The target was the SCP2 domain-containing protein from Oceanirhabdus.

Target sequence: MSKFKKMIISLVLKIMGKALVYLYKKDDETFHNLIDFCDGESFKIRIANLNIFLHIMIKDKNTRRMEIIKNDNKECDIEIIFKNINYAFKVFMGKKSIHEAYAERAFILKGDIHKAMGLVRGLYIVEYLLFPKFIWRRILKEKPKTFARKFIVYMRVLR

Starting minibinder sequence: DKFEAVMFLLLLIKELINKLKENPDDPSKQKFIEKVIKHVVKQIVSVLNGGDFDFDELEKDFDD

Structure prediction before any mutation:
């Protein structure tokens, strides 16, 4: 039932958002992948034709602060848009790599390609740290560079 | 490994509990969320007993 997939993906995006907020502040590699975003710029990961999204704004680069935005009405600078819930589910559950999904047009990137690619690399770090090894190995071709530790990220997200 | 799978499933359970708290006046949504929690807990038990988790398989059980 797609209702189950919608619930799971919505929660996974929320978990990823919490992890990204922490990592932007505490992991130099995550911060550097997002360095091209300026204060007030935002990005969104969403599912086409569904009210399932993660929307984040850079609040202060000097203190490495970003905020999750709960409102979908605001225009944003970069979007990653999955074509449907089934493609999103395949990627997030490790059935399809991000490179395969992009090549198949399972998701599209809107906005400045340099910023979008930096966002994708930052999300690789989030996925590596949050997902079990048998999932992230399928999503990612290689382990991303990060000094963050999985246990600490789990504890921060659980708070 | 087994630890990482359990931790990921616990993150999901925490967010499902938060979702229950956000919907105090919607019994049908609460019932659906509780069913999802039950199936995620079943998956944790499976992983602890040597199984792998698979959300496609979990989705099939959910519909039954």
């Amino acid at each position: 039932m797609s209702k189950f997939k919608k619930m799971i993906i919505s929660l996974v995006l929320k978990i990823m958002g919490k992890a990204l907020v922490y990592l932007y502040k505490k992991d130099d590699e995550t911060f550097h992948n997002l360095i091209d975003f300026c204060d007030g710029e935002s990005f969104k990961i969403r599912i086409a034709n569904l009210n399932i999204f993660l929307h984040i704004m850079i609040k202060d680069k000097n203190t490495r602060r970003m905020e999750i935005i709960k409102n979908d009405n605001k225009e944003c600078d970069i979007e990653i848009i999955f074509k449907n819930i089934n493609y999103a589910f395949k990627v997030f559950m490790g059935k399809k790599s991000i490179h395969e999904a992009y090549a198949e047009r399972a998701f599209i990137l809107k906005g400045d390609i340099h910023k979008a690619m930096g966002l994708v690399r930052g999300l690789y770090i989030v996925e590596y740290l949050l997902f079990p090894k048998f999932i992230w190995r399928r999503i990612l071709k290689e382990k991303p560079k990060t000094f963050a530790r999985k246990f600490i990220v789990y504890m921060r997200v659980l708070r | 490994d087994k630890f990482e799978a359990v931790m990921f499933l616990l993150l999901l359970i925490k967010e499902l509990i938060n979702k229950l708290k956000e919907n105090p006046d919607d019994p049908s949504k609460q019932k659906f969320i509780e069913k999802v929690i039950k199936h995620v807990v079943k998956q944790i038990v499976s992983v602890l007993n040597g199984g792998d988790f698979d959300f496609d398989e979990l989705e099939k059980d959910f519909d039954d």

All structures and effects on binding reported here came from computation, not from experiment.

## Variant 1

The D1N, E4L, K19F variant, set against the starting design, was a far weaker predicted binder. Binder E4 had lain against target P132 and K150 and hydrogen-bonded to the target K133 backbone, which a leucine side chain cannot do. The variant could not be placed reliably on the target, so its contacts offered no way to single out a swap. The starting design remained the baseline.

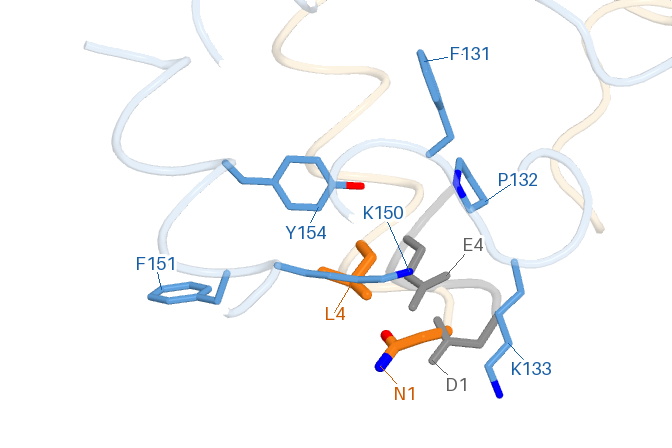
E4L and D1N near target P132, K133 and K150, with old side chains in gray, new ones in orange and target residues in blue. Dashes in these pictures mark polar contacts in a single prediction; some don't hold up in repeat predictions, and the text doesn't count them.

## Variant 2

Carrying L12V, L58Y and E59V, the binder was about unchanged in predicted binding relative to the baseline. The shorter V12 only grazed target I15, and Y58 lost the contact with target F4. Binder V59 still lay against target F4 and K5 but gave up the salt bridge to the latter, suggesting that this charge pair was dispensable. The swaps were not kept.

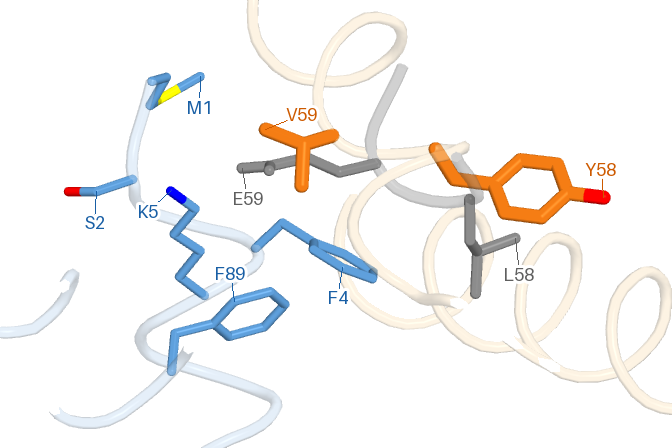
E59V and L58Y beside target F4 and K5.

## Variant 3

The computed effect of K14M, E15Q and F62R on binding was strongly detrimental. Binder M14 lacked the lysine's hydrogen bonds to the backbone of target L158 and R159, and neutral Q15 lost the salt bridges to target K14 and K18. Binder R62 also left target F4, where the phenylalanine had rested. Any of these losses could have contributed, and the baseline stood.

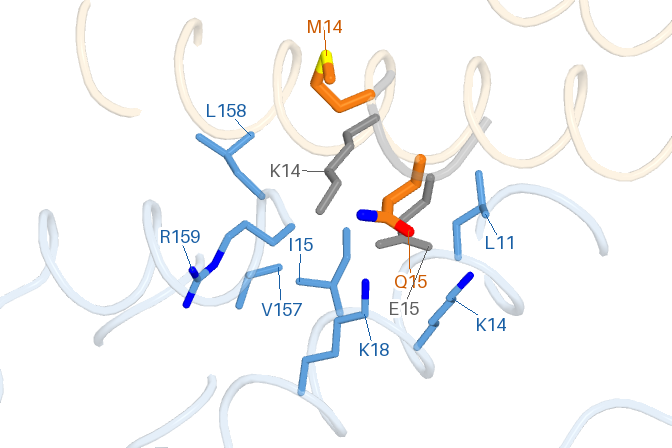
E15Q and K14M with target K14, K18, L158 and R159.

## Variant 4

Together, L11M, L16G and L58M made predicted binding stronger. Binder M11 kept the leucine's contacts with target I15, Y154, V157 and L158 and also reached target L130, so the longer, flexible chain may have filled this hydrophobic pocket better. Binder G16 gave up most contact with target M7 and L11, while M58 stayed on target F4. All three swaps entered the baseline.

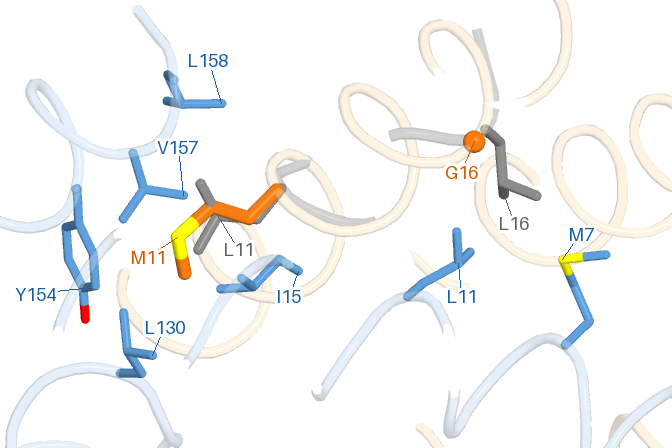
L11M and L16G with target M7, L11, I15, L130 and Y154.

## Variant 5

Following M7L, K14E and F32M, the binder was predicted to bind much more weakly than the baseline. Each new side chain kept its nonpolar contacts: L7 with target Y154, E14 with target L158, and M32 with target K3 and M7. Binder F3 slipped off target Y154, but a possible repulsion from target K18 also disappeared. The contacts did not explain so large a drop, and the swaps were discarded.

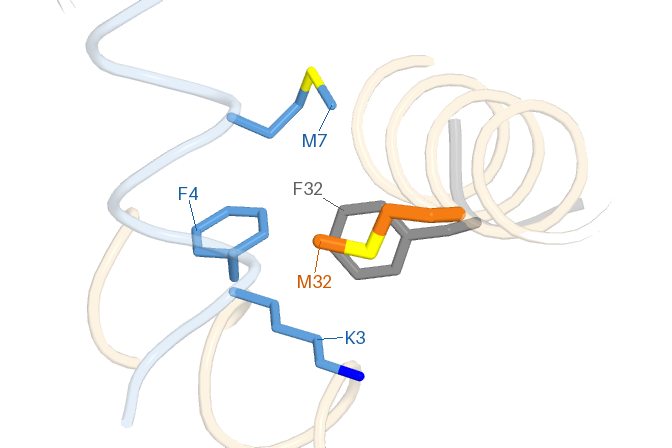
F32M next to target K3, F4 and M7.

## Variant 6

With L10K, K19F, V40L and E57R, the complex was expected to form more readily. Binder F19 gave up the lysine's hydrogen bond to target S10 and laid its ring against target M7, plausibly a better match for that nonpolar side chain. Binder K10 and L40 only brushed the target, and R57 made no lasting contact. No swap was isolated, and all four joined the baseline.

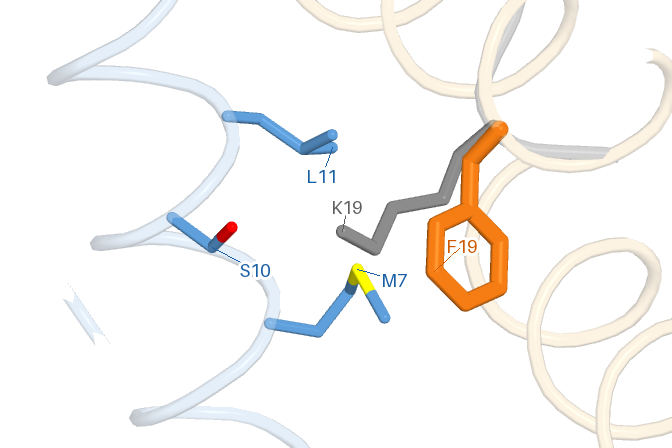
K19F beside target M7, S10 and L11.

## Variant 7

The F3I, K14H, E59L variant was modelled as roughly equivalent to the baseline in binding. Binder position 3 shifted from target Y154 to F151, and H14 preserved the hydrogen bonds to the backbone of target L158 and R159. Binder L59 traded polar bonds to target S2 and K5 for contact with target F89, perhaps an even exchange. The baseline was retained.

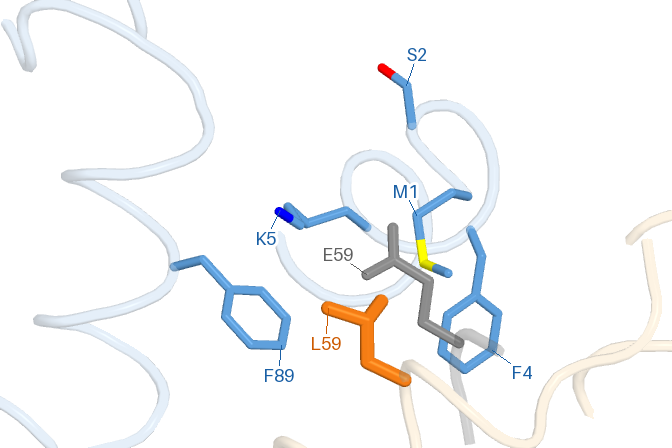
E59L among target S2, F4, K5 and F89.

## Variant 8

Carrying F8Y, M11I, E15D and E59R, the binder was severely impaired in predicted binding. No dependable bound structure emerged, leaving only the old contacts to reason from. Binder F8 and M11 had occupied nonpolar sites, where a hydroxyl or a branched chain might fit poorly. Binder E15 and E59 had paired with target K18 and K5, and the swaps shortened one acid and reversed the other's charge. None was kept.

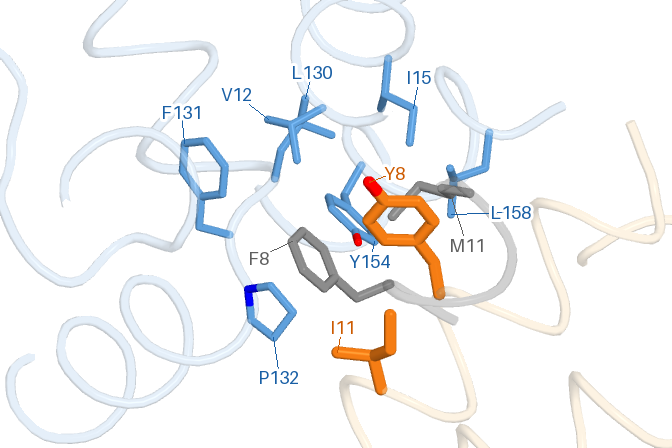
F8Y and M11I with target I15, L130, F131, P132 and Y154.

## Variant 9

The predicted effect of F3Y, E4R, E15A and F32G on binding was detrimental. Binder R4 put a positive charge beside target K150, where the glutamate had formed a salt bridge, and A15 lost the bridge to target K18. Binder Y3 came away from target Y154, and G32 kept only a trace of contact with target M7. Poorer charge matching was one likely cause, and the baseline stood.

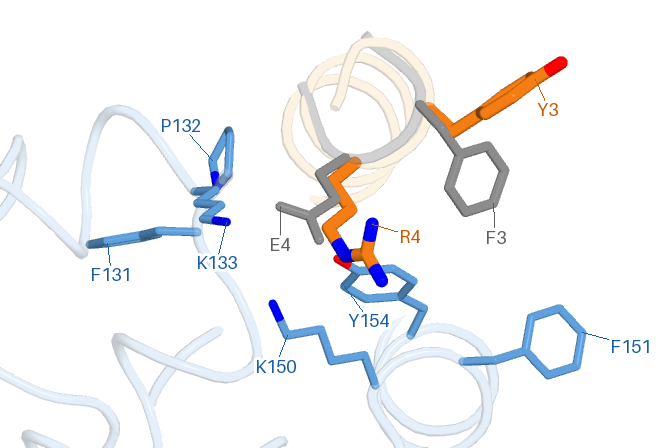
E4R and F3Y near target P132, K150 and Y154.

## Variant 10

F3Y, E4M and F55Y made modelled binding weaker. Binder Y3 again found no stable partner, and M4 lost the salt bridge to target K150 and the hydrogen bond to the target K133 backbone. Binder Y55 gained a hydrogen bond to the target M93 backbone but left target F4, I8 and F89. The new bond apparently did not offset these losses, and the swaps were dropped.

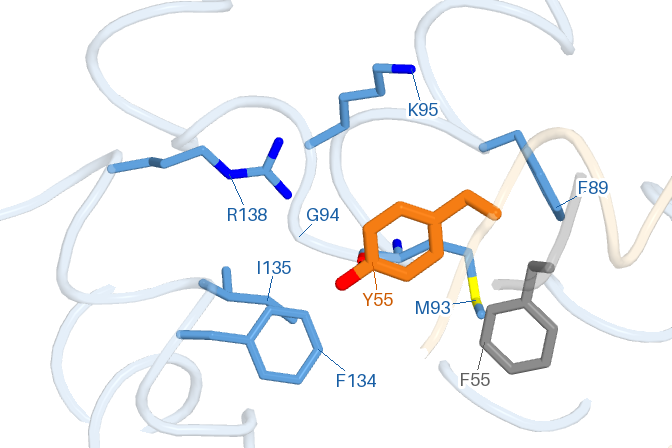
F55Y with target F89, M93, K95 and I135.

## Variant 11

Following E15A, V36Q and F53L, the binder was expected to hold the target far more weakly. Binder A15 no longer reached target I15 or K18, losing both a nonpolar contact and a salt bridge. Binder Q36 brought a polar amide to hydrophobic target F4 and M7, probably a poor match, and L53 kept target F134 but lost I135. The baseline did not change.

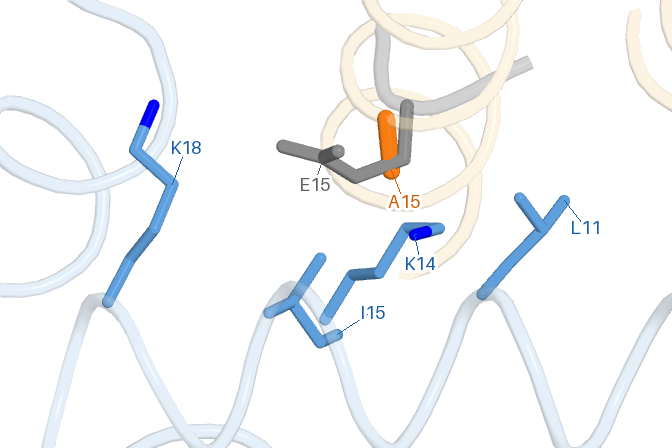
E15A facing target L11, K14, I15 and K18.

## Variant 12

With F3H, F53W and E59R, the complex was predicted to form less readily. Binder H3 lost target Y154, and W53, despite its size, touched target F134 without reaching I135. Binder R59 turned the salt bridge with target K5 into a meeting of like charges. Since valine and leucine had been tolerated there, repulsion may have mattered more than the missing bridge. The swaps were set aside.

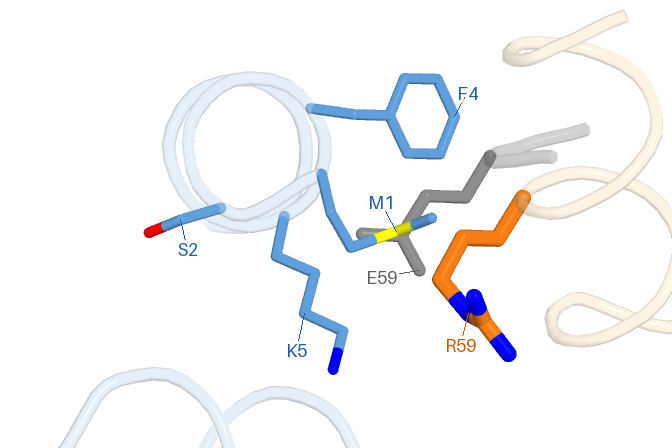
E59R beside target M1, F4 and K5.

## Variant 13

The E15D, F32Y, V36I variant was a much weaker predicted binder than the baseline. Binder D15 kept the salt bridge to target K18 but no longer lay along target K14 and K18, hinting that glutamate's length mattered as well as its charge. Binder Y32 added hydrogen bonds to the target backbone and I36 reached target F4, while F19 lost target M7. Nothing was carried forward.

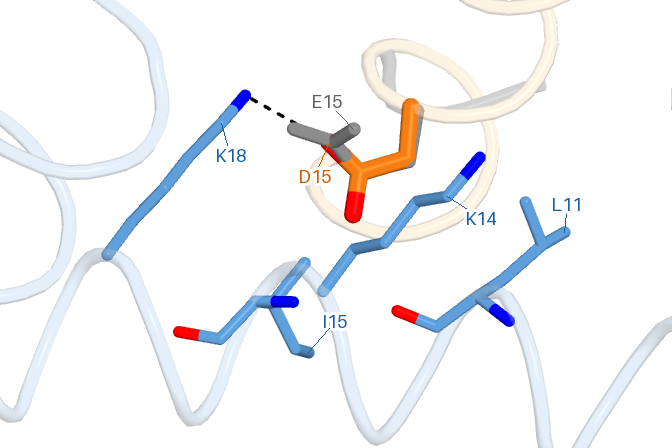
E15D with target L11, K14, I15 and K18.

## Variant 14

Carrying M11L, F32W and V36I, the binder was impaired in computed binding. The return to leucine at binder position 11 removed the contact with target L130. Binder W32 gained no partners, and although I36 added target F4 and I8, binder F3 and F19 lost target Y154 and M7, respectively. A less well filled pocket may have contributed, and the baseline stood.

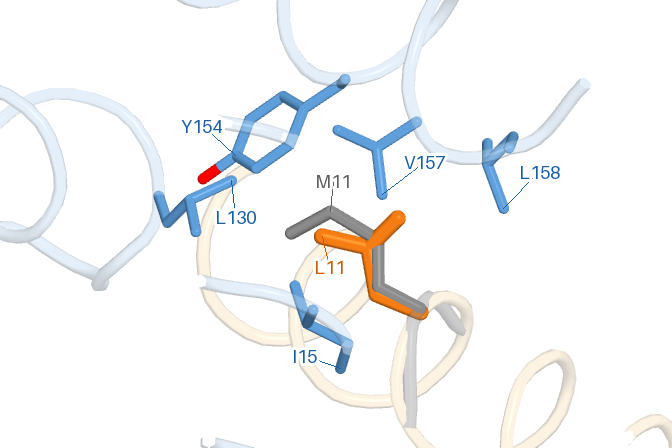
M11L among target I15, L130, Y154, V157 and L158.

## Variant 15

The modelled effect of A5N, V36M and F53L on binding was favorable. Binder M36 spanned target F4, M7 and I8, where valine had met only M7, and binder N5 settled against target P132. Binder L53 lost target I135, as in variant 11, so the other two swaps seemed likelier sources of the gain. All three became part of the baseline.

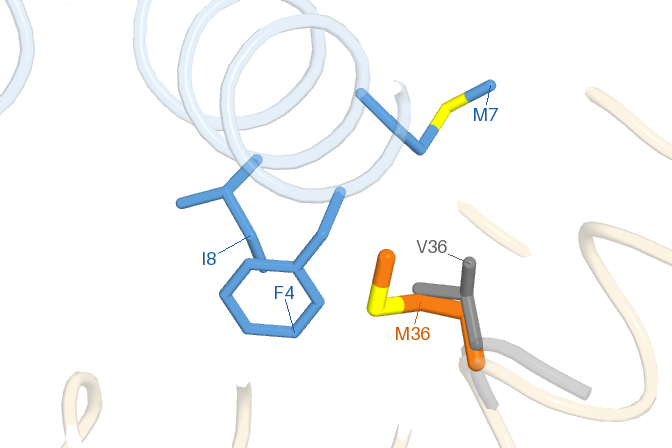
V36M against target F4, M7 and I8.

## Variant 16

S28E, F32D and I33A made little difference to predicted binding. Binder D32 and A33 surrendered most of their predecessors' contact with target M7, while E28 and D32 each formed a salt bridge with target K3. Charge pairing appeared to compensate for the lost hydrophobic contact. The swaps were not adopted.

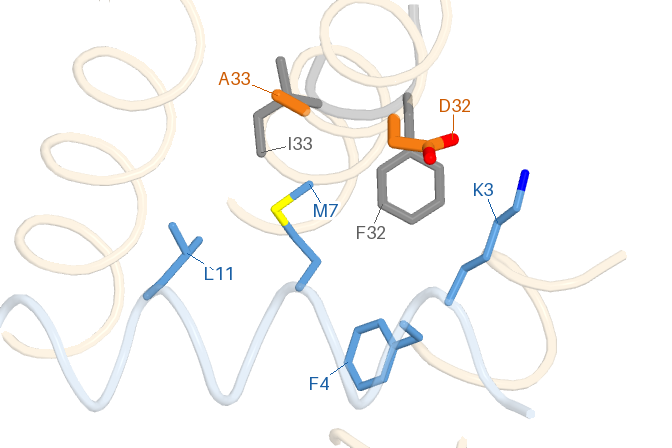
F32D and I33A near target K3 and M7.

## Variant 17

Following E4M, M7F and E22Q, the binder was computed to bind far more weakly. Binder F7 spread from target Y154 onto F151, M155 and L158, though binder F3 lost its own contact with that tyrosine. Binder M4 and Q22 gave up salt bridges to target K150 and K14, respectively. Lost charge pairs, crowding by the new ring, or both may have been responsible, and the baseline was retained.

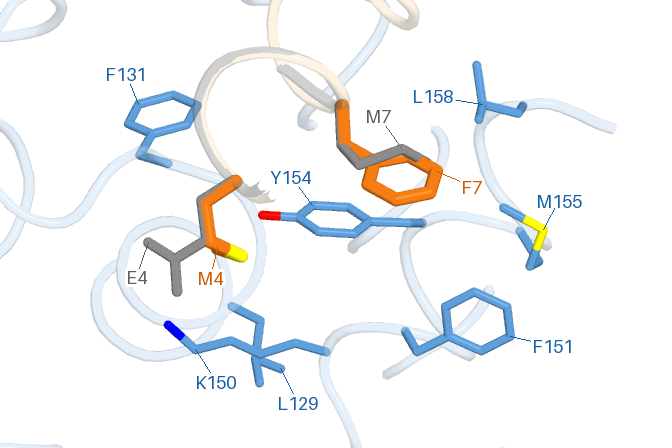
E4M and M7F with target K150, F151, Y154, M155 and L158.

## Variant 18

With M11L, M36K and E59L, the complex was expected to form much less readily. The bound arrangement was too uncertain to show new contacts. Binder M36 had covered hydrophobic target F4, M7 and I8, probably a costly place for a lysine's charge, and leucine at binder position 11 had previously fallen short of target L130. The swaps were discarded.

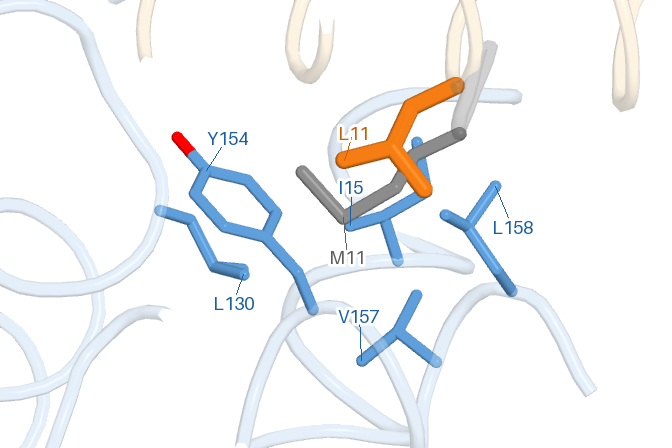
M11L with target I15, L130, Y154 and L158.

## Variant 19

The N5A, M11A, M36I, E59A variant, set against the baseline, was a weaker predicted binder. Binder A11 kept only target I15 from the methionine's pocket, and I36 lost target I8. Binder A5 merely skimmed target P132, and A59 lost the polar bonds to target S2 and K5. The smaller side chains probably left the interface underfilled, and the baseline stood.

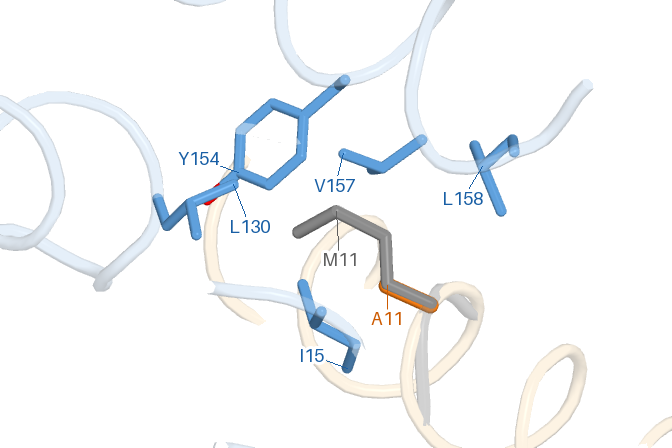
M11A among target I15, L130, Y154, V157 and L158.

## The final design

The best design was variant 15, whose predicted binding was far stronger than the starting design's and whose interface was modelled with confidence. It had accumulated A5N, L10K, L11M, L16G, K19F, V36M, V40L, F53L, E57R and L58M.

Final sequence: DKFENVMFLKMLIKEGINFLKENPDDPSKQKFIEKMIKHLVKQIVSVLNGGDLDFDRMEKDFDD

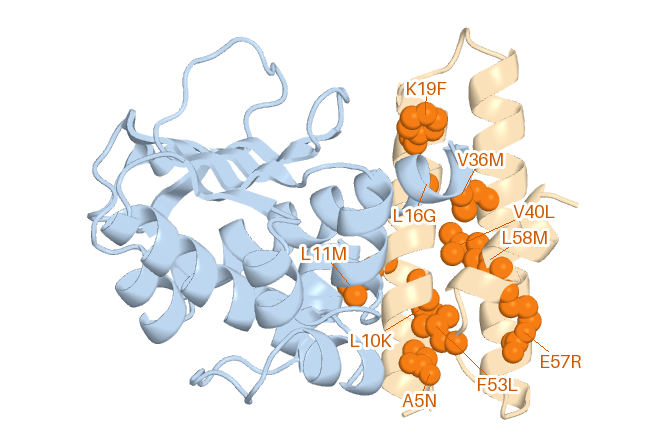
The final complex, with the target in pale blue, the binder in pale orange and side chains that differ from the start as orange spheres.

## What the predictions favored

Every variant combined swaps, so preferences at single positions remained inferences. The predictions favored long, flexible, nonpolar side chains at two hydrophobic sites: binder M11 among target I15, L130, Y154, V157 and L158, and binder M36 across target F4, M7 and I8. Variants that replaced M11 with leucine, isoleucine or alanine, or put glutamine, lysine or isoleucine at binder position 36, all fared worse. Around these sites, the best design used phenylalanines: binder F8 on target F131 and P132, F19 on target M7, and F55 on target I8 and M93.

The predictions also favored glutamates facing the target's lysines, above all binder E4 at target K150 and binder E15 at target K18. Every variant replacing either lost ground, even with aspartate at position 15. Binder E22 at target K14 fitted the same pattern on thinner evidence. At binder position 14, lysine or histidine, both able to hydrogen-bond to the target's C-terminal backbone, seemed suitable.

Binder position 59 tolerated valine or leucine, and position 32 accepted aspartate alongside S28E and I33A. The changes to avoid, by these predictions, were arginine at binder positions 4 and 59 next to target lysines, polar groups at position 36, and shortening the side chains at positions 11 and 15.